A minibinder against an NAD(P)-binding domain

The target was an NAD(P)-binding domain-containing protein from Enterobacteriaceae, possibly one domain of it: MAFLGLGQMGSPMANNLLQKGHSLQVFDVNTQAVDALVTQGATAAQTPAEAAASAEFIITMLPNGDIVRQVLLGEKGVCETVSSDALVIDMSTIHPLETDALIRELQEKGINMMDAPVGRTSVNAIDGTLLILAGGTDEQIARARPILMC

The starting binder had 93 residues: HHPPREILDSARSARIALAILREIVDRFYSDPGEREEQKRRLAALPEVQAAAENKAELRRAVVRVYKLVRIGAPAEESRRALDALADLVDALQ

Folding the sequences together gives this model.
Amino acid sequence: MAFLGLGQMGSPMANNLLQKGHSLQVFDVNTQAVDALVTQGATAAQTPAEAAASAEFIITMLPNGDIVRQVLLGEKGVCETVSSDALVIDMSTIHPLETDALIRELQEKGINMMDAPVGRTSVNAIDGTLLILAGGTDEQIARARPILMC
Amino acid sequence: HHPPREILDSARSARIALAILREIVDRFYSDPGEREEQKRRLAALPEVQAAAENKAELRRAVVRVYKLVRIGAPAEESRRALDALADLVDALQ
């Protein structure tokens, strides 16, 4: 799976997935954050497109809607390489209208997307006790549930 | 008439989540000193998560209110989202 965004929340979330045995391709502009995850067993990607290639799940944990859009739809973005069988899960907390537009644009490209914003703090991200408000369809949530358990 | 237990529990959870979200929004926007506490309260509420897991349309409406408060959107946006949620809750009976 791909994990895009290794900030204060994203890095411990990605590490929890690695500790549970998930295979991760990771991307962030902060190379120190990427290197830390590679030390834990992740694979570094140089672009969002590279991270998303061959990924069944693409997780974004990013600061705002403009960055989410750039990572998904921008140059060398996720949508250049992602499979139509994959599921994009945006765990960022962005404006609902931005999420609506992104879901609609990805759907036009045949790509499934849901949002799952997180509650609580970075301390809970570290110990795996985040609250997650999954916003997708019942089928998307059922498919994503093992990953959303952090 | 006795709807299935799952449907009845869903409607009750939705009413509880709506009541809590209304109080959070009211305090967040009426008192600037309450904003950080209400954000923390919102982020920690399992009742909001439980309501969000019920029906897709209801789940999306709850998530919209959550996001708008978390990003500090204008009060009118958050209240409009609450009203839309209330309409969905009323439709559940």
């Amino acid at each position: 799976m791909a994990f895009l965004g290794l900030g204060q929340m994203g890095s411990p979330m990605a590490n929890n997935l690695l500790q549970k045995g998930h295979s991760l391709q990771v991307f962030d502009v902060n190379t120190q954050a990427v290197d830390a995850l590679v030390t834990q067993g992740a694979t570094a990607a140089q672009t969002p497109a590279e991270a998303a290639a061959s990924a069944e799940f693409i997780i974004t944990m990013l600061p705002n809607g403009d960055i989410v859009r750039q990572v998904l739809l921008g140059e060398k973005g996720v949508c250049e390489t992602v499979s139509s069988d994959a599921l994009v899960i945006d765990m960022s907390t962005i404006h609902p209208l931005e999420t609506d537009a992104l879901i609609r644009e990805l759907q036009e490209k045949g790509i499934n997307m849901m949002d799952a914003p997180v509650g609580r703090t970075s301390v809970n991200a570290i110990d795996g006790t985040l609250l997650i408000l999954a916003g997708g369809t019942d089928e998307q949530i059922a498919r994503a549930r093992p990953i959303l358990m952090c | 008439h006795h709807p299935p237990r799952e449907i009845l529990d869903s409607a009750r959870s939705a009413r509880i989540a709506l009541a809590i979200l209304r109080e959070i929004v009211d305090r967040f926007y009426s008192d600037p000193g309450e904003r950080e506490e209400q954000k923390r309260r919102l982020a920690a509420l399992p009742e909001v998560q439980a309501a969000a897991e019920n029906k897709a349309e209801l789940r999306r409406a709850v998530v919209r209110v959550y996001k708008l408060v978390r990003i500090g959107a204008p009060a009118e946006e958050s209240r409009r989202a609450l009203d839309a949620l209330a309409d969905l809750v009323d439709a559940l009976q």

At the site, the binder's third helix laid V63, Y66, L68 and I71 across target T93, H95, P96, P117 and L133. Binder R59, R64 and K67 formed salt bridges with target D138, D100 and D115. Throughout, residues numbered 93 or higher are the target's, and the rest are the binder's. All structures and outcomes here were predicted by computation, not measured.

The first candidate combined P4E, I16L and R70M. Of the original residues, only R70 had a steady contact, with target T93. The set appeared beneficial to predicted binding and became the running best. M70 still lay against T93, and binder I71 added target I94, but no single mutation could be credited.

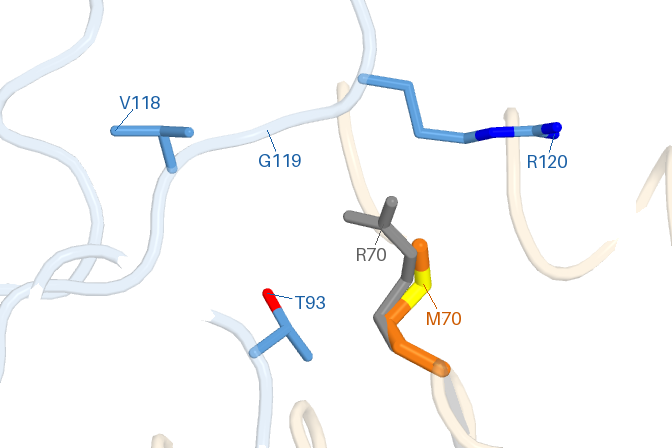
R70M beside target T93, V118 and R120, with the old side chain gray, the new one orange and target residues blue. Each close-up shows one of several predicted models, with close polar atoms joined by dashes; only those that persist from model to model count as bonds in the text.

I20M changed a first-helix residue with no steady target contact. With it, the binder was expected to outbind the running best, and it was kept. M20 reached target V123 and L133, plausibly through its longer, flexible side chain. The pose shifted and the binder gained N-terminal contacts: E4 paired backbones with target L130, while R5 met M149 and hydrogen-bonded to the C150 backbone.

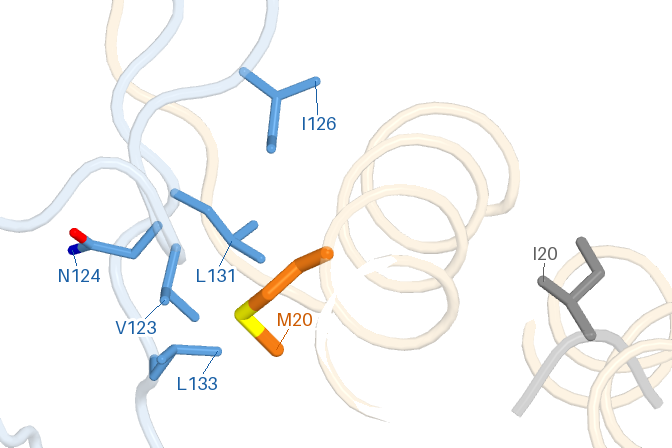
I20M near target V123 and L133, with the old binder laid onto the new pose.

R5P replaced a strand residue that touched target I132, M149 and C150. It destabilized the modelled complex and was dropped. Proline held no steady contact, the pose moved, and binder E4 and E6 lost their backbone bonds to L130. Proline lacks an amide hydrogen and probably suited the strand poorly.

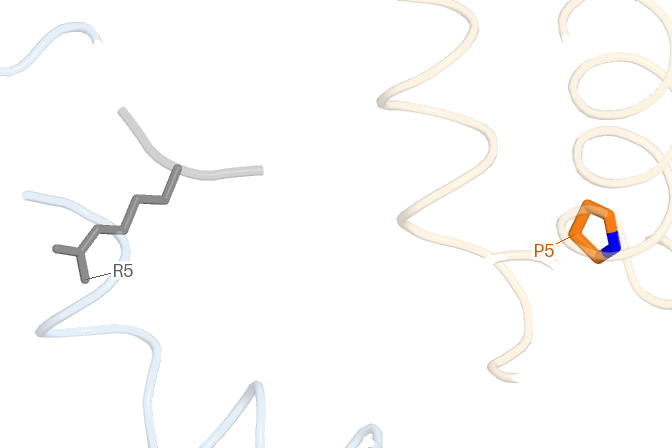
R5P, with the old binder laid onto the new pose.

L16F, R64V and Y66E came together. L16 had touched target I126 and T129, R64 had met P96 and D100, and Y66 had covered P117 and L133. The trio greatly weakened predicted affinity and was discarded. No reliable pose emerged. A lost salt bridge and a charge on a nonpolar patch were both possible causes.

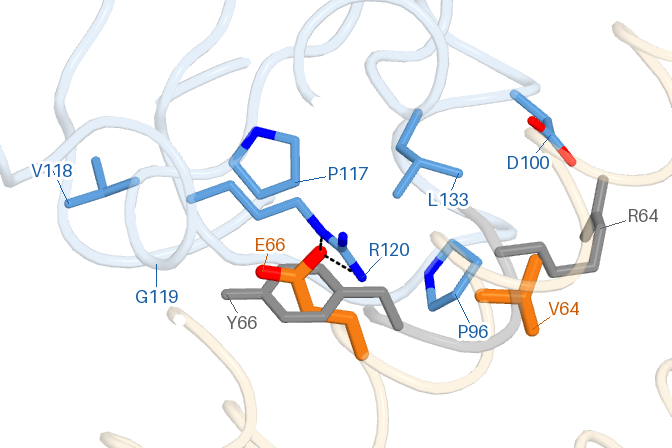
Y66E and R64V near target P96, D100, P117 and L133.

E77S shortened a fourth-helix residue that hydrogen-bonded to target H95. Where it was made, computed affinity fell steeply, so E77 stayed. The binder could not be placed with confidence; serine was presumably too short to reach the histidine.

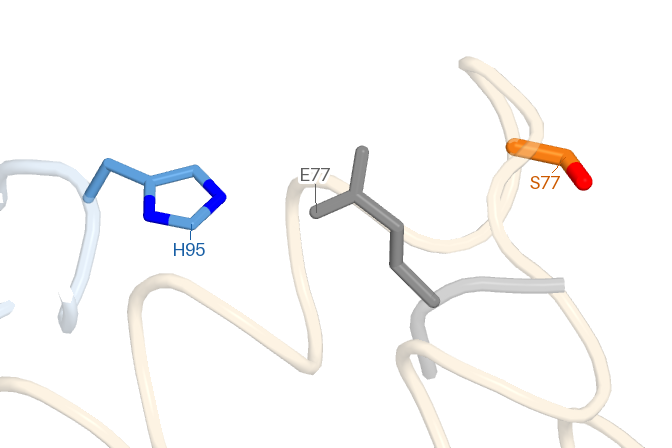
E77S near target H95, with the variant laid onto the earlier pose.

A56S added a hydroxyl to a third-helix residue that grazed target G135, G136 and T137. It appeared highly detrimental to predicted binding and was rejected. S56 only brushed D138, and the shifted binder lost contacts at E4 and R5. The hydroxyl may have fitted badly against this target loop.

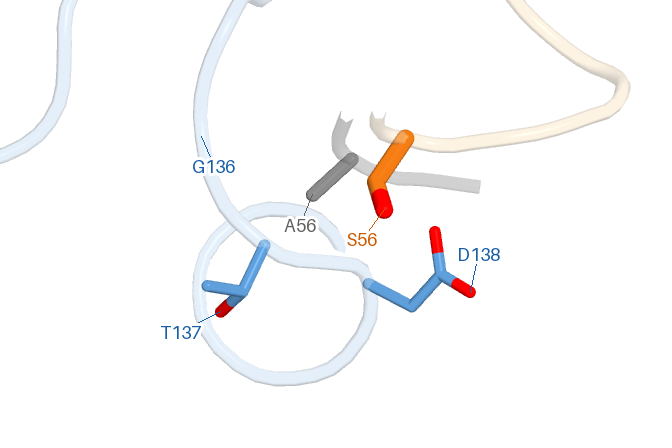
A56S beside target G136, T137 and D138.

The next candidate carried P3S, L16T and E77K. P3 had rested on target L130, L16 on I126 and T129, and E77 had bonded to H95. This binder was expected to fall far short of the running best and was set aside. Its pose was uncertain. Losing E77 might have sufficed, given the serine result.

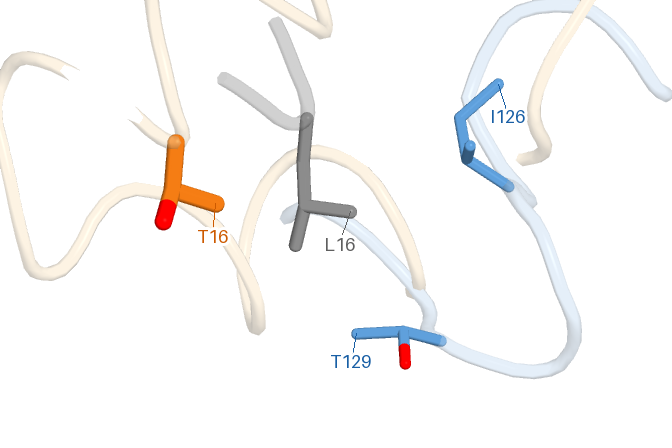
L16T near target I126 and T129, with the variant laid onto the earlier pose.

V63S altered a residue seated on target P117 and L133. It destabilized the predicted complex, and valine was retained. Serine merely skimmed those residues and D115, and N-terminal contacts were lost as the pose shifted. A small polar group probably covered this hydrophobic patch poorly.

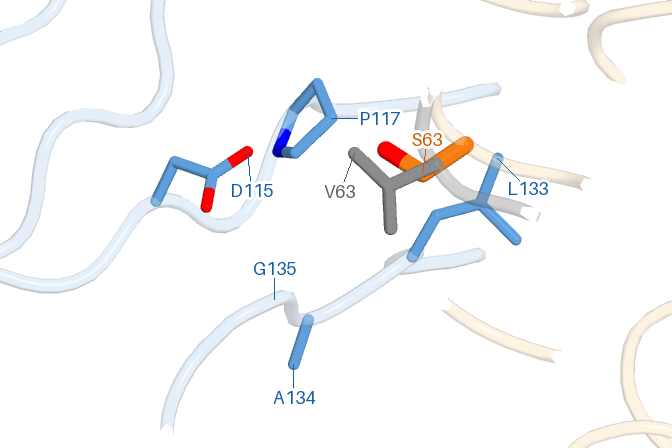
V63S near target D115, P117 and L133.

M70Y put a ring where methionine lay against target T93. It sharply weakened computed affinity and was not kept. Tyrosine still touched T93, but the binder moved and gave up contacts at E4 and R5, suggesting that the rigid ring was hard to accommodate.

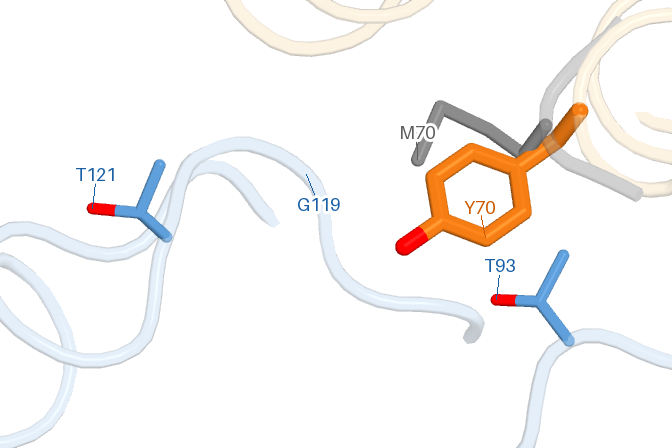
M70Y near target T93, G119 and T121.

A17L and E77A changed residues that respectively grazed target L131 and bonded to H95. With both made, predicted affinity dropped steeply, and neither was kept. Neither new side chain held a steady contact, and binder R5, E6 and I7 each lost some packing. The missing H95 bond was again a likely cause, though A17L could have contributed.

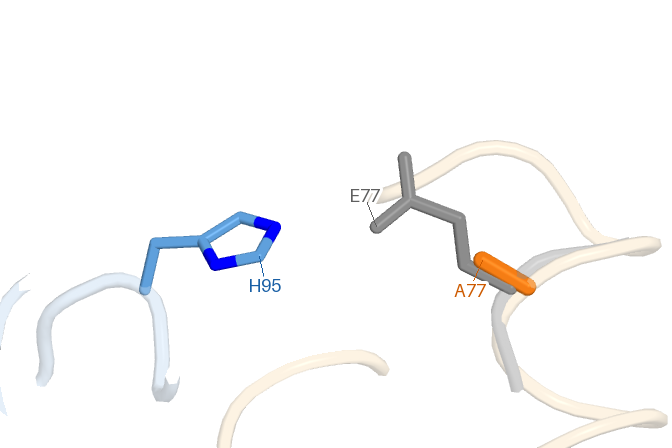
E77A beside target H95.

R64I replaced the arginine that lay on target P96 and paired with D100. It appeared detrimental to modelled binding and was dropped. Isoleucine kept the P96 contact without the salt bridge, suggesting that the charge mattered beyond packing alone.

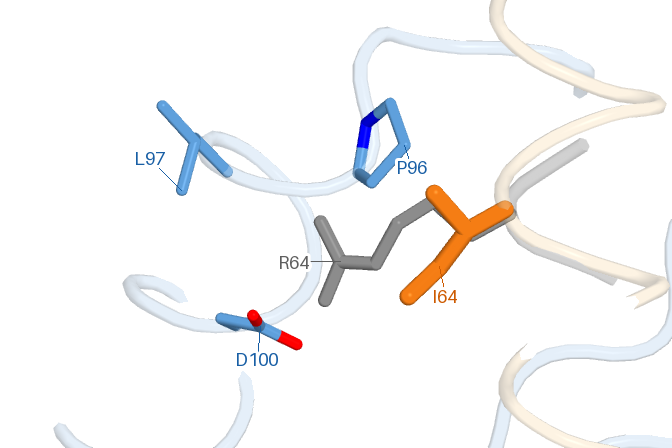
R64I near target P96, L97 and D100.

M70R restored the starting residue where methionine touched target T93. With it, the binder was expected to underperform the running best by a wide margin, so M70 remained. Arginine also touched T93, but the pose shifted and N-terminal contacts were lost. Taken with tyrosine, this suggested a need for a flexible, uncharged side chain.

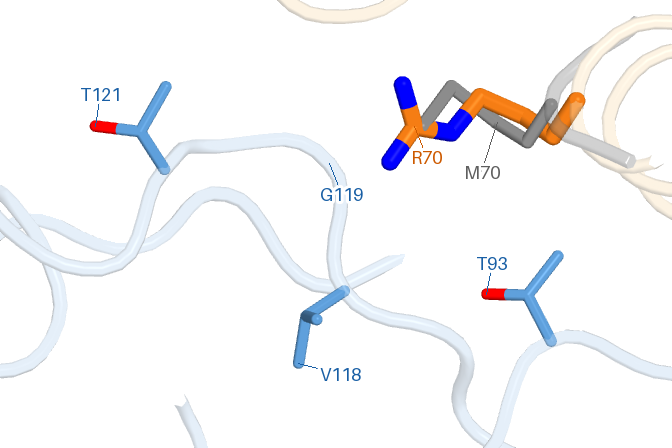
M70R near target T93, V118 and T121.

S13G and A91R came as a pair. S13 had brushed target L131, while A91 had no steady contact. The pair stabilized the predicted complex, giving a new running best. Neither position gained contacts, but binder R5 bonded to the target L148 backbone, L8 met L133, and D9 met I141. The effect was probably indirect and could not be assigned to either mutation.

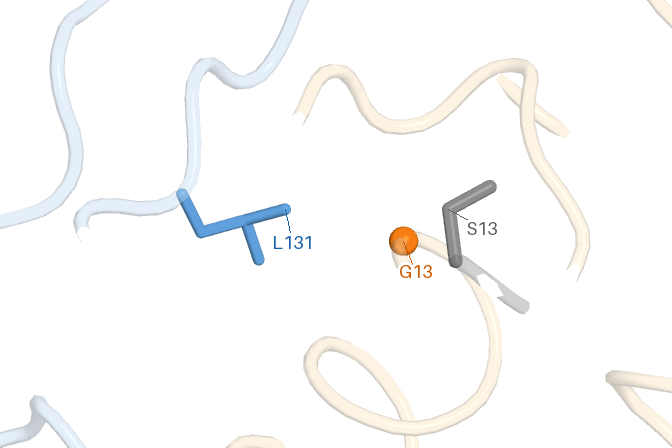
S13G beside target L131.

G13S, K55R and A56S all changed lightly engaged residues: G13 by target L131, K55 by D138, and A56 by G135 to T137. They greatly weakened predicted affinity and were discarded. Of the three, only S56 grazed the target, and the shifted pose lost contacts at E4 and R5. A56S, unfavorable alone, may have been enough.

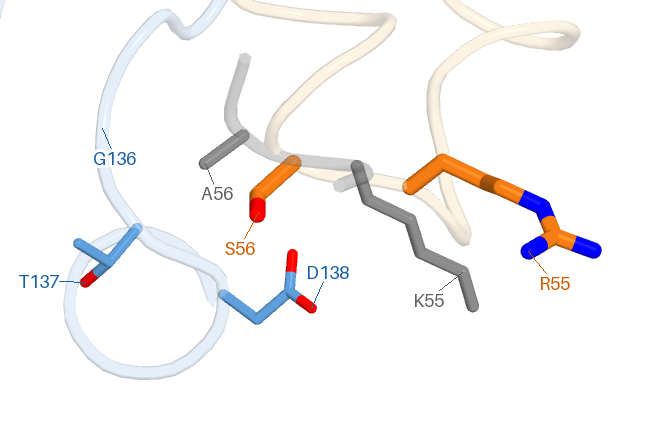
A56S and K55R near target G136, T137 and D138.

D9K reversed the charge of a loop residue that touched target I141 and formed a salt bridge with R145. Where it was made, computed affinity plunged, so D9 stayed. Lysine found no steady partner, and the pose shifted at the expense of N-terminal contacts. Repulsion from R145 was a likely reason.

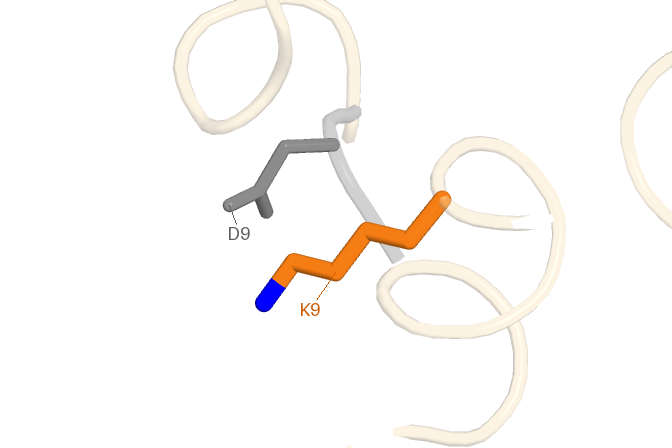
D9K, with the old binder laid onto the new pose.

E6D was combined with A56S. E6 had paired backbones with target L130 and I132, and A56 had skimmed G135 to T137. The combination appeared highly detrimental to predicted binding and was rejected. The binder moved, and neither new residue held a steady contact. Aspartate is a poor strand former, but A56S obscured its share.

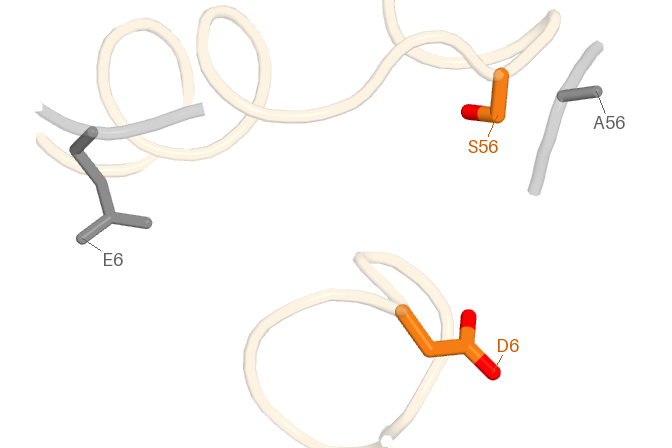
E6D and A56S, with the old binder laid onto the new pose.

A11E placed a charge at a first-helix position lacking steady target contact. With it included, the binder was expected to outbind the running best, and it was carried forward. E11 had no steady partner either. Binder K67 gained target I94 while R5 lost its bond to L148, changes that did not explain the result.

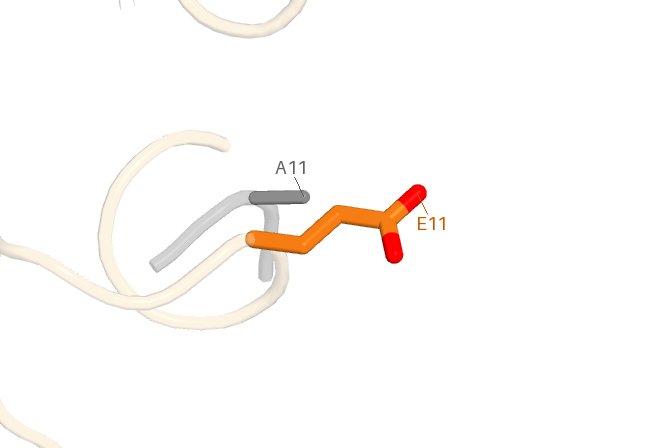
A11E on the binder.

L8F enlarged a loop residue that rested on target L133 and paired backbones with I132. It strongly destabilized the modelled complex and was dropped. The backbone bond survived, but the L133 packing was lost, as was the contact of binder K67 with I94. The ring probably could not fit as leucine had.

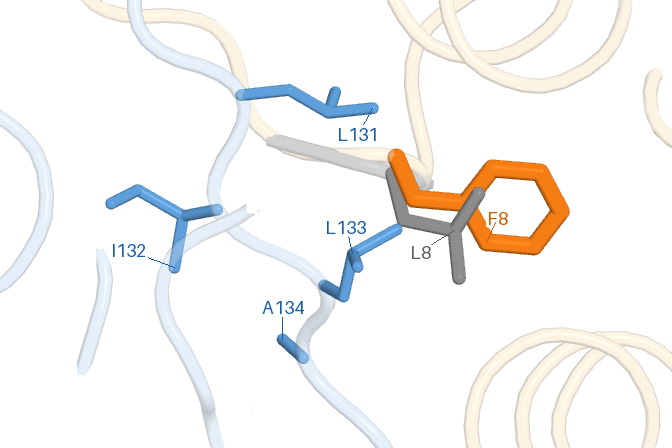
L8F near target L131, I132 and L133.

The best design was the A11E candidate, which also carried P4E, S13G, I16L, I20M, R70M and A91R and was predicted to bind far better than the start: HHPEREILDSERGARLALAMLREIVDRFYSDPGEREEQKRRLAALPEVQAAAENKAELRRAVVRVYKLVMIGAPAEESRRALDALADLVDRLQ

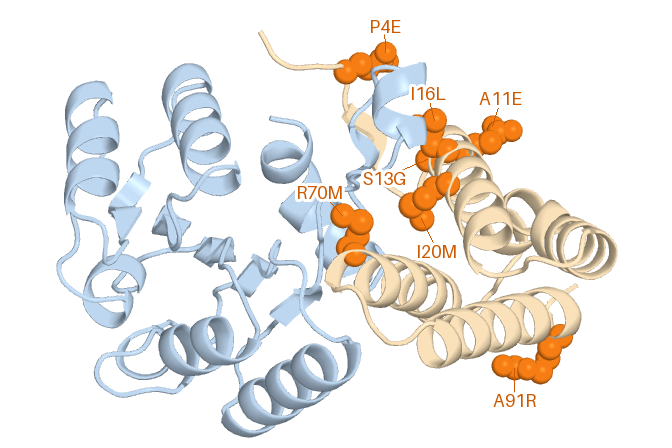
The final complex, with the target pale blue, the binder pale orange and side chains that differ from the start as orange spheres.

The predictions favored a binder whose N-terminal segment paired backbones with target L130 and I132 through E4, E6 and L8, with R5 reaching M149 and C150. They favored nonpolar side chains of the right shape: L8, M20 and V63 around target L133, beside Y66, and flexible M70 on T93. Around this core, they preferred acidic D9 facing target R145, basic R64 facing D100, and E77 bonding to H95, while R59 and K67 kept their salt bridges. The changes to avoid were proline in the strand, aromatic rings at binder positions 8 and 70, arginine at 70, serine at 56 or 63, and removal or reversal of the charges at 9, 64 and 77.